Scientist: The target is a flavodoxin-like domain-containing protein from Bacillota, with this sequence: MKIEILYTKKSKHIKPVAEAMARWVKTYAKSIDDFDDCNCIDLLIIGFDDSIWKDSQLENFIKHLNRHKVRNLALFNAFYINDHKMQNMIKLCQETDLPLMREQYSFKLTFKQLKEIDQNVIDGARLYVEDMVNLVRDYY

The starting binder is this nanobody: QLQLVESGGGLVQAGGSLRLSCTASGSARFMGWFRQGPGKEREFVAVIRVDTGSTYYVDSVKGRFTISRDNAKNTLYLQMNSLKSEDTAVYYCAANDNYNQNGSYWGKGTRVTVSS

Predicted complex (target, then binder):
Amino acid sequence: MKIEILYTKKSKHIKPVAEAMARWVKTYAKSIDDFDDCNCIDLLIIGFDDSIWKDSQLENFIKHLNRHKVRNLALFNAFYINDHKMQNMIKLCQETDLPLMREQYSFKLTFKQLKEIDQNVIDGARLYVEDMVNLVRDYY
Amino acid sequence: QLQLVESGGGLVQAGGSLRLSCTASGSARFMGWFRQGPGKEREFVAVIRVDTGSTYYVDSVKGRFTISRDNAKNTLYLQMNSLKSEDTAVYYCAANDNYNQNGSYWGKGTRVTVSS
């Protein structure tokens, strides 16, 4: 099974969460800028944090994904106020006919967590990536 | 509000076995066990996805610990075999309707001490 775990460069709080997921499944997290789509991917996981500004880099990345090389797409995000950015990304994936998995991982960051990500968030990330891997394995 | 009550902790010699129980006032999508050892961060131990019965374990306990659930009694179990001193911790029962542990319901914990 080929797993890729990506994060957006502007999302400083999401990178440690992506790295925790990657360590759990024994791979490396990388920026979407470093993504090489030459090979088929069984599970592509993309993390981003909430931004009050439009993130055209992430939207363009999603729009240009090759659905025939990405068999399963999963999303996770950190939000500060509401989860509207996750809902917008889900809508974009549906409009692009991407193979988005049913489950997403969204978590709210508190003021305290802006300085240090709580262990509860890391524990949730590990559970999420493990559950996604199991769901993909059960299909094949 | 979901309430969780752990029991079954205690003192046990290395190589021994112990069974933890957690009685829940309701159900959630995920139920599991976490632990916090002396001077350490809380860590994931075992989780069951209630609707599928799928189980997940941290590598250090795989093959030694078994999570199970009695659906009729809303009771979660952790069977701990071949216990090691590294397993010494306060064990917490946890429940969550999603992956986000920030909103998890936690029990008060039950202490497990493994002596040599």
């Amino acid at each position: 099974m080929k797993i890729e775990i990506l994060y957006t460069k502007k999302s400083k709080h999401i990178k440690p969460v992506a790295e925790a997921m990657a360590r759990w499944v024994k791979t490396y997290a990388k920026s979407i800028d470093d993504f090489d789509d030459c090979n088929c991917i069984d599970l592509l996981i993309i993390g981003f944090d909430d931004s009050i500004w439009k993130d055209s880099q992430l939207e363009n990345f999603i729009k240009h994904l090759n659905r025939h090389k990405v068999r399963n797409l999963a999303l996770f995000n950190a939000f500060y106020i509401n989860d509207h950015k996750m809902q917008n990304m889900i809508k974009l994936c549906q409009e692009t006919d991407l193979p988005l998995m049913r489950e997403q991982y969204s978590f709210k960051l508190t003021f305290k967590q802006l300085k240090e990500i709580d262990q509860n968030v890391i524990d949730g990330a590990r559970l999420y990536v493990e559950d996604m891997v199991n769901l993909v394995r059960d299909y094949y | 509000q979901l309430q969780l009550v752990e029991s079954g902790g205690g003192l046990v010699q290395a190589g021994g076995s112990l069974r933890l129980s957690c009685t829940a006032s309701g159900s959630a999508r995920f139920m599991g066990w976490f632990r916090q050892g002396p001077g350490k961060e809380r860590e994931f131990v075992a989780v069951i996805r209630v609707d599928t019965g799928s189980t997940y374990y941290v590598d250090s306990v795989k093959g030694r610990f078994t999570i199970s659930r009695d659906n009729a009694k809303n009771t979660l179990y952790l069977q701990m075999n071949s216990l090691k001193s590294e397993d010494t911790a306060v064990y917490y029962c946890a429940a969550n309707d999603n992956y986000n542990q920030n909103g998890s319901y936690w029990g008060k914990g039950t202490r497990v001490t493994v002596s040599s």

Where do they meet?

Colleague: Mainly along a target helix, where Leu127 and Tyr128 lie among acidic Asp123, Glu130 and Asp131. The target's Tyr105, on a strand, and Glu103, in a loop, adjoin it. Numbering runs sequentially along each chain, with no antibody scheme. All binding effects here are estimated from modeled structures, and none has been tested experimentally.

Scientist: The first trial puts histidine in place of the binder's Tyr56. What happens?

Colleague: It is predicted to diminish binding. Tyrosine lies against target Glu130, Asp131 and Asn134 and hydrogen-bonds to Asp131. The smaller histidine meets Leu127 and bonds to Glu130 instead, while binder Arg42 loses its salt bridge to target Asp123. The new contacts apparently don't repay the losses.

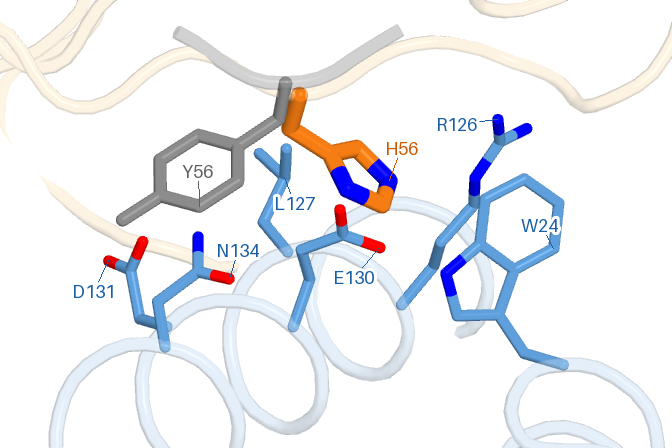
Histidine (orange) in place of binder Tyr56 (gray), with target residues in blue, including Leu127, Glu130 and Asp131. Only one of the repeated predictions is pictured each time, with dashes for its possible hydrogen bonds; the description keeps to bonds found in a majority of the models.

Scientist: What about tyrosine in place of Phe30, valine in place of Tyr56 and glutamine in place of Asn100?

Colleague: That comes out far behind in the prediction. The original residues touch target Leu127, the Asp131 area and Phe107, respectively. The variant has no reliable placement, so no single swap can be blamed.

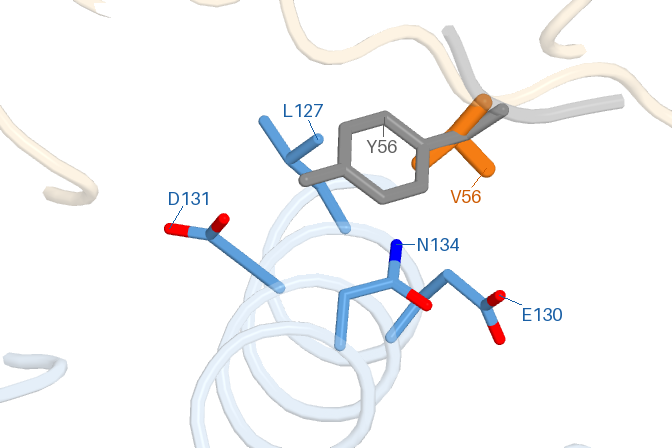
Valine in place of binder Tyr56, with target Leu127, Glu130, Asp131 and Asn134.

Scientist: And isoleucine in place of Tyr99?

Colleague: It is predicted to destabilize the complex greatly. Tyr99 nestles among target Glu103, Tyr105, Leu127 and Tyr128 and hydrogen-bonds to Asp131. Isoleucine's position is uncertain, but it offers neither a flat ring nor a side-chain hydrogen bond donor.

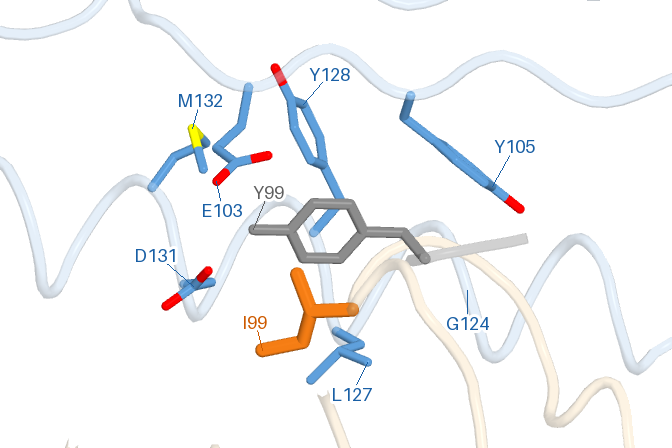
Isoleucine in place of binder Tyr99, overlaid on the earlier pose, with target Tyr105, Tyr128 and Asp131.

Scientist: How does glycine in place of Tyr99 fare?

Colleague: Binding is predicted to diminish sharply, and no dependable arrangement emerges. With no side chain, glycine would presumably leave the space between the target's strand and helix empty.

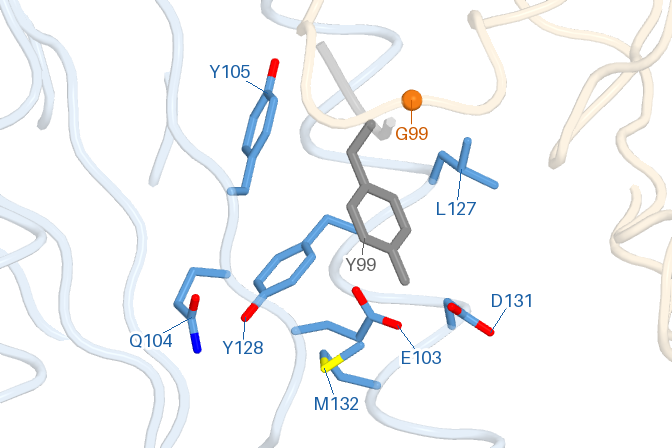
Glycine in place of binder Tyr99, overlaid on the earlier pose, with target Tyr105, Leu127 and Asp131.

Scientist: And histidine in place of Tyr99?

Colleague: This also comes out far behind in the prediction. Histidine has a ring and can donate a hydrogen bond, but it is shorter and may not reach target Asp131 in this design. The modeled complex is too uncertain to confirm that.

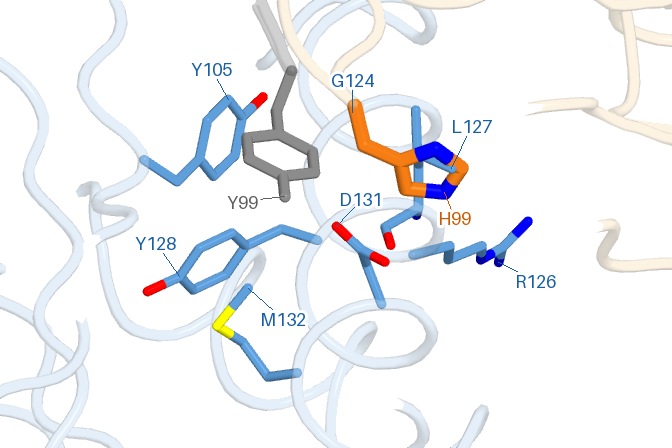
Histidine in place of binder Tyr99, overlaid on the earlier pose, with target Tyr105, Tyr128 and Asp131.

Scientist: What of glutamine in place of Arg49, valine in place of Tyr56 and glycine in place of Asn100?

Colleague: Together they are predicted to destabilize the complex severely, leaving its geometry unclear. Arg49 forms salt bridges with target Glu103 and Asp131, which neutral glutamine cannot do. That is a plausible cost, though inseparable from the other swaps. The starting nanobody remains the best design so far.

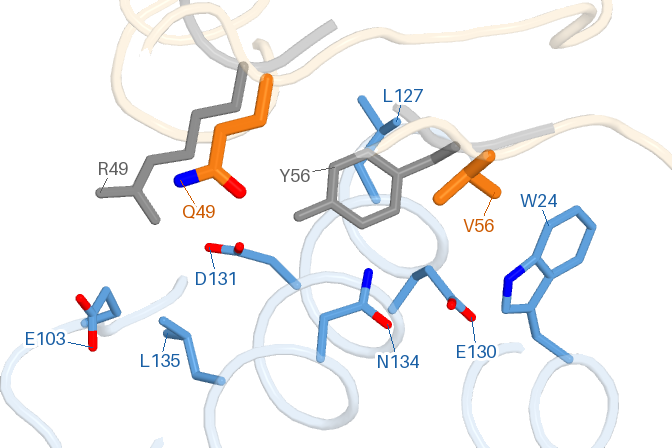
Valine in place of binder Tyr56 and glutamine in place of Arg49, with target Glu103, Glu130 and Asp131.

Scientist: What does serine in place of Asn102 do?

Colleague: It is predicted to boost binding greatly, and it joins the best design so far. Asparagine grazes target Lys108, Gln113, Asp118, Asn120 and Val121, whereas serine only brushes Asn120. Elsewhere, binder Arg49 settles against target Glu103, though binder Arg29 and Arg42 lose salt bridges. A smaller residue may let the loop seat better, but the contacts don't explain so large a gain.

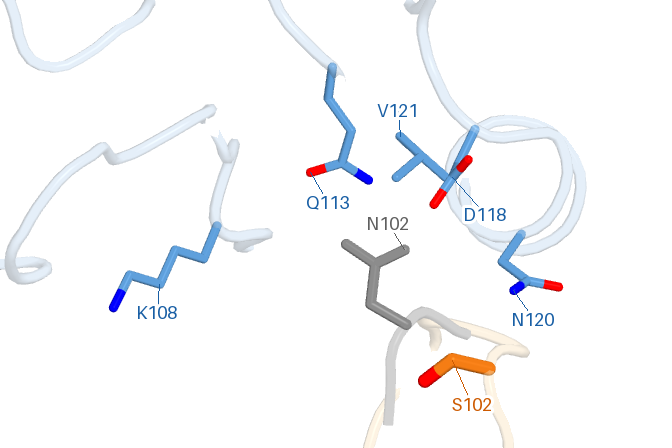
Serine in place of binder Asn102, with target Lys108, Asp118 and Asn120.

Scientist: With that serine kept, what about tryptophan in place of Val50?

Colleague: Predicted binding is essentially unchanged, so valine stays. Neither residue keeps steady contact with the target, which probably leaves the extra bulk nothing to contribute.

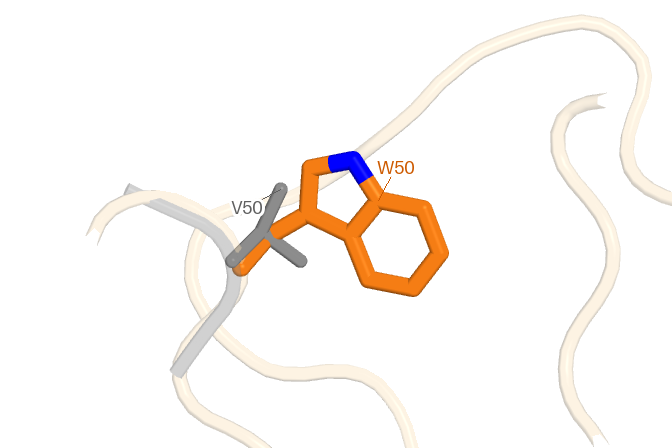
Tryptophan in place of binder Val50, with no target residue close enough to be drawn.

Scientist: And phenylalanine in place of Ser54?

Colleague: This swap is predicted to stabilize the complex and is carried forward. Serine only skims target Asn134, while phenylalanine rests against Asn134, Leu135 and Asp138. The ring seems to cover surface that serine cannot reach.

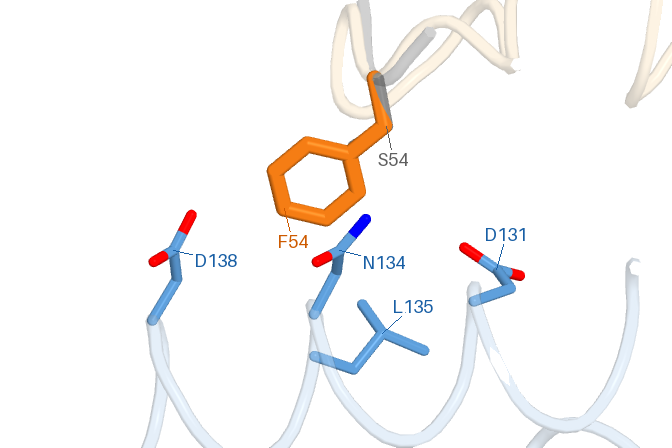
Phenylalanine in place of binder Ser54, with target Asn134, Leu135 and Asp138.

Scientist: Now that Ser102 and Phe54 are in the binder, how does histidine in place of Tyr99 do?

Colleague: Again it comes out far behind in the prediction, without a trustworthy placement. Tyrosine here touches target Tyr105, Gly124, Leu127 and Tyr128 and still bonds to Asp131. The retained swaps apparently don't make histidine an adequate substitute.

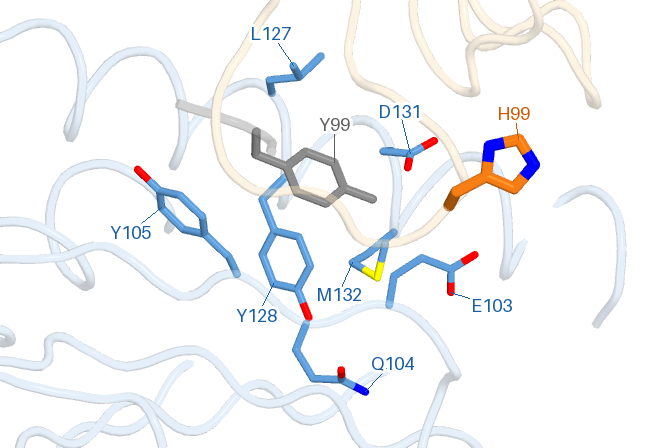
Histidine in place of binder Tyr99, overlaid on the earlier pose, with target Tyr105, Leu127 and Asp131.

Scientist: What about asparagine in place of Asp51?

Colleague: It is predicted to diminish binding greatly. Asp51 forms a salt bridge with target Arg102, while asparagine makes no lasting contact. Their shapes are similar, so charge is the likely cause. The acid may also offset repulsion between that arginine and binder Arg49.

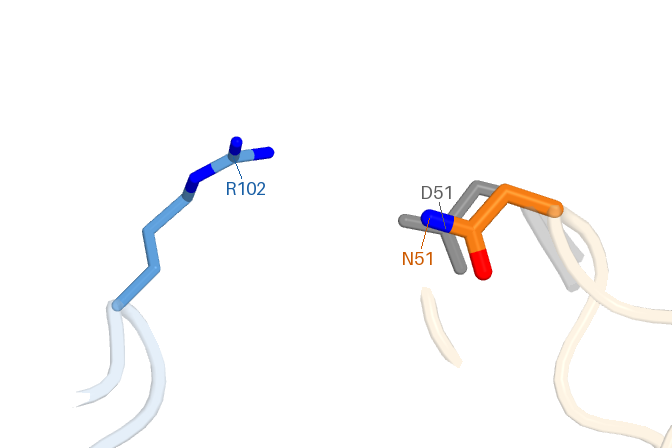
Asparagine in place of binder Asp51, with target Arg102.

Scientist: And leucine in place of Arg29?

Colleague: That comes out behind in the prediction. Arginine makes only glancing contact with target Glu103, and leucine has no steady partner. Binder Asn100 also loses contact with target Tyr105 and Asn120. Even a loosely held positive charge may help near Glu103.

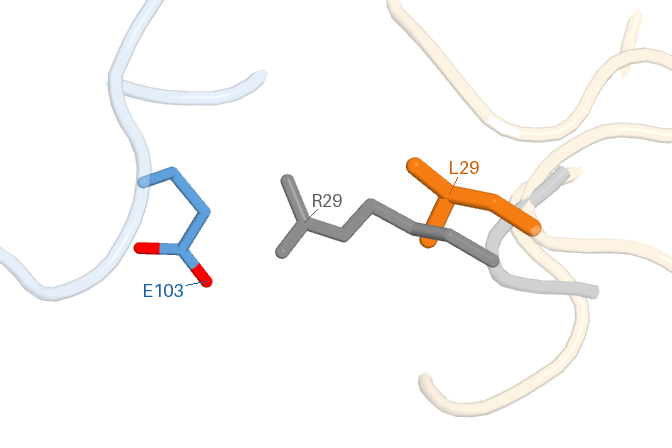
Leucine in place of binder Arg29, with target Glu103.

Scientist: Suppose a trial combines lysine in place of Arg29, tryptophan in place of Phe30 and histidine in place of Asn100?

Colleague: The combination is predicted to destabilize the complex markedly. Lysine gains a salt bridge to target Glu103, and tryptophan keeps the Leu127 contact while adding Asp131. But histidine merely skirts target Tyr105 and Asn120, where asparagine sits snugly. The larger rings may disturb the fit, though no swap is isolated.

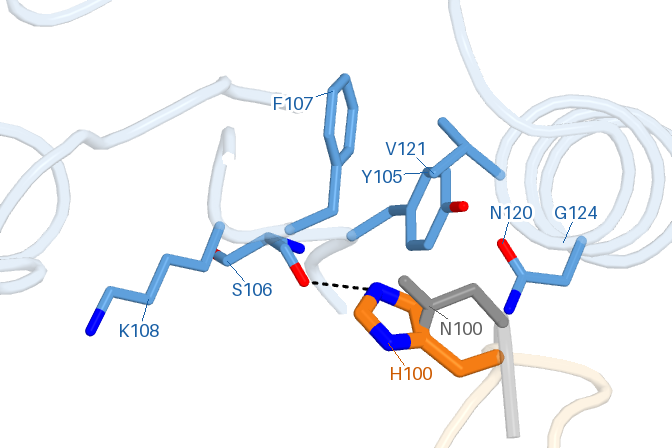
Histidine in place of binder Asn100, with target Tyr105, Ser106, Phe107 and Asn120.

Scientist: How about glutamate in place of Arg29?

Colleague: Binding is predicted to diminish steeply, with no credible bound arrangement. Glutamate would bring negative charge toward target Glu103. Repulsion there would fit with neutral leucine costing less.

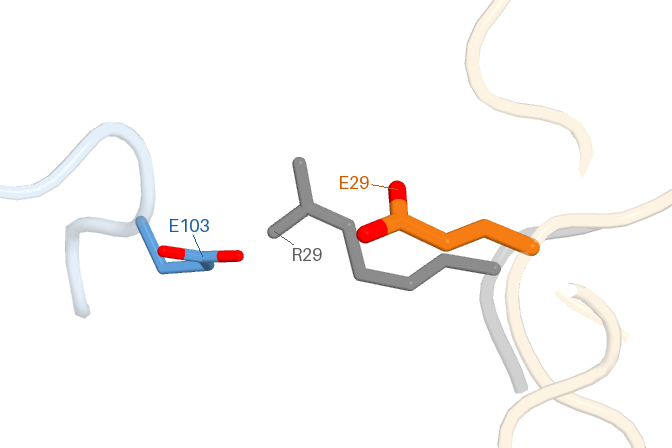
Glutamate in place of binder Arg29, overlaid on the earlier pose, with target Glu103.

Scientist: And phenylalanine in place of Tyr99?

Colleague: In the prediction it comes out far behind, and its contacts can't be assigned reliably. Only the hydroxyl is removed, which suggests that the hydrogen bond to target Asp131 matters and a ring alone is insufficient.

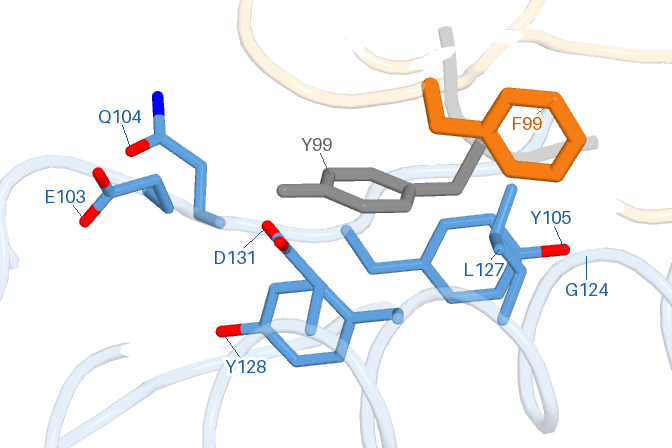
Phenylalanine in place of binder Tyr99, with target Tyr105, Tyr128 and Asp131.

Scientist: What happens with phenylalanine in place of Ser102?

Colleague: It is predicted to destabilize the complex substantially. Either residue just brushes target Asn120, so local contacts explain little. Farther off, binder Phe54 shifts from target Leu135 and Asp138 toward Glu130 and Asp131. Bulk may alter how the nanobody sits, consistent with serine also outdoing asparagine.

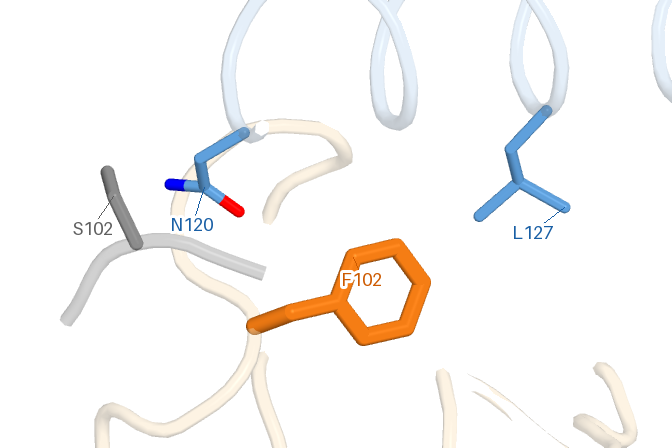
Phenylalanine in place of binder Ser102, with the old binder overlaid on the new pose and target Asn120 and Leu127 shown.

Scientist: What about leucine in place of Tyr56, histidine in place of Tyr99 and leucine in place of Gln101?

Colleague: Together they are predicted to boost binding, and all are kept. Leu56 gives up tyrosine's hydrogen bonds to target Asp131 and Asn134 and leans on Arg126 and Leu127. Leu101 lies against target Asp123 and Gly124, whereas glutamine only grazes Asn120. His99 sits among target Tyr105, Leu127 and Tyr128 and preserves the bond to Asp131. Binder Arg29 also regains its salt bridge to target Glu103.

Histidine alone fares badly in both its trials, so the leucines may seat the helix in a way that suits a shorter ring. That is an inference, and the credit belongs to the combination.

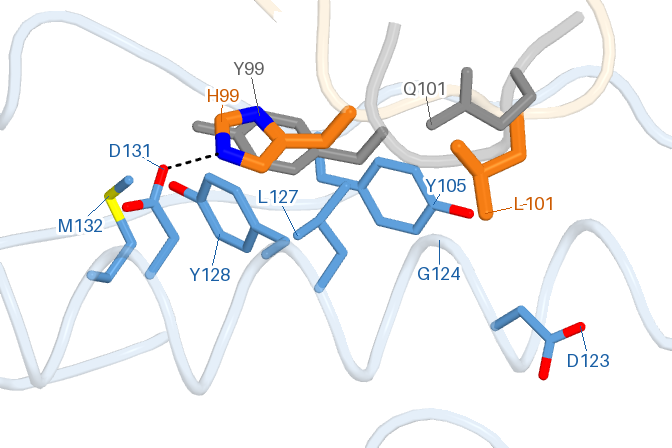
Histidine in place of binder Tyr99 and leucine in place of Gln101, with target Tyr105, Asp123, Gly124 and Asp131.

Scientist: Which design is best overall?

Colleague: That one, carrying Phe54, Leu56, His99, Leu101 and Ser102. It comes out far ahead of the start in the prediction, with a confidently modeled interface. Its sequence is: QLQLVESGGGLVQAGGSLRLSCTASGSARFMGWFRQGPGKEREFVAVIRVDTGFTLYVDSVKGRFTISRDNAKNTLYLQMNSLKSEDTAVYYCAANDNHNLSGSYWGKGTRVTVSS

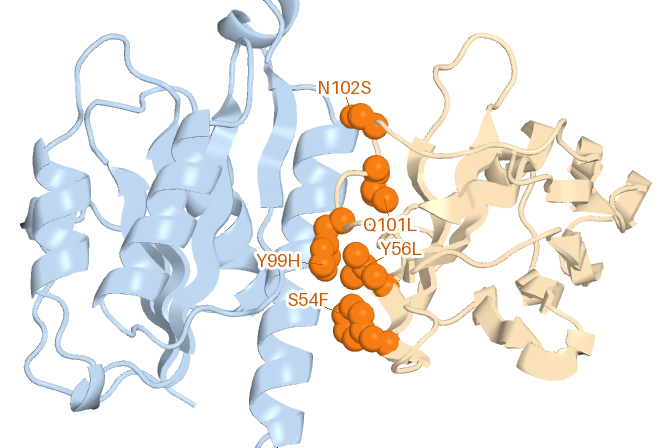
The whole final complex, with the target pale blue, the binder pale orange and side chains that differ from the start as orange spheres.

Scientist: So what does this target want from a binder?

Colleague: The predictions favor nonpolar cover for target Leu127, supplied by binder Phe30, Val47, Phe54 and Leu56, with Leu101 farther along the helix. At binder position 99, they favor a ring that can hydrogen-bond to target Asp131: tyrosine, or histidine when accompanied by the leucines at 56 and 101.

Around that core they favor complementary charges, with binder Arg29 near target Glu103, binder Arg49 bridging to Glu103 and Asp131, and an acid at binder position 51, although its bridge to target Arg102 isn't evident in the final model. A small residue suits binder position 102, and binder Asn100 adds a hydrogen bond to the backbone of target Ser106.

On the binder, the predictions argue against losing the ring or donor at 99, introducing histidine there alone, neutralizing Asp51, removing or reversing the charge at 29, and adding bulk at 102.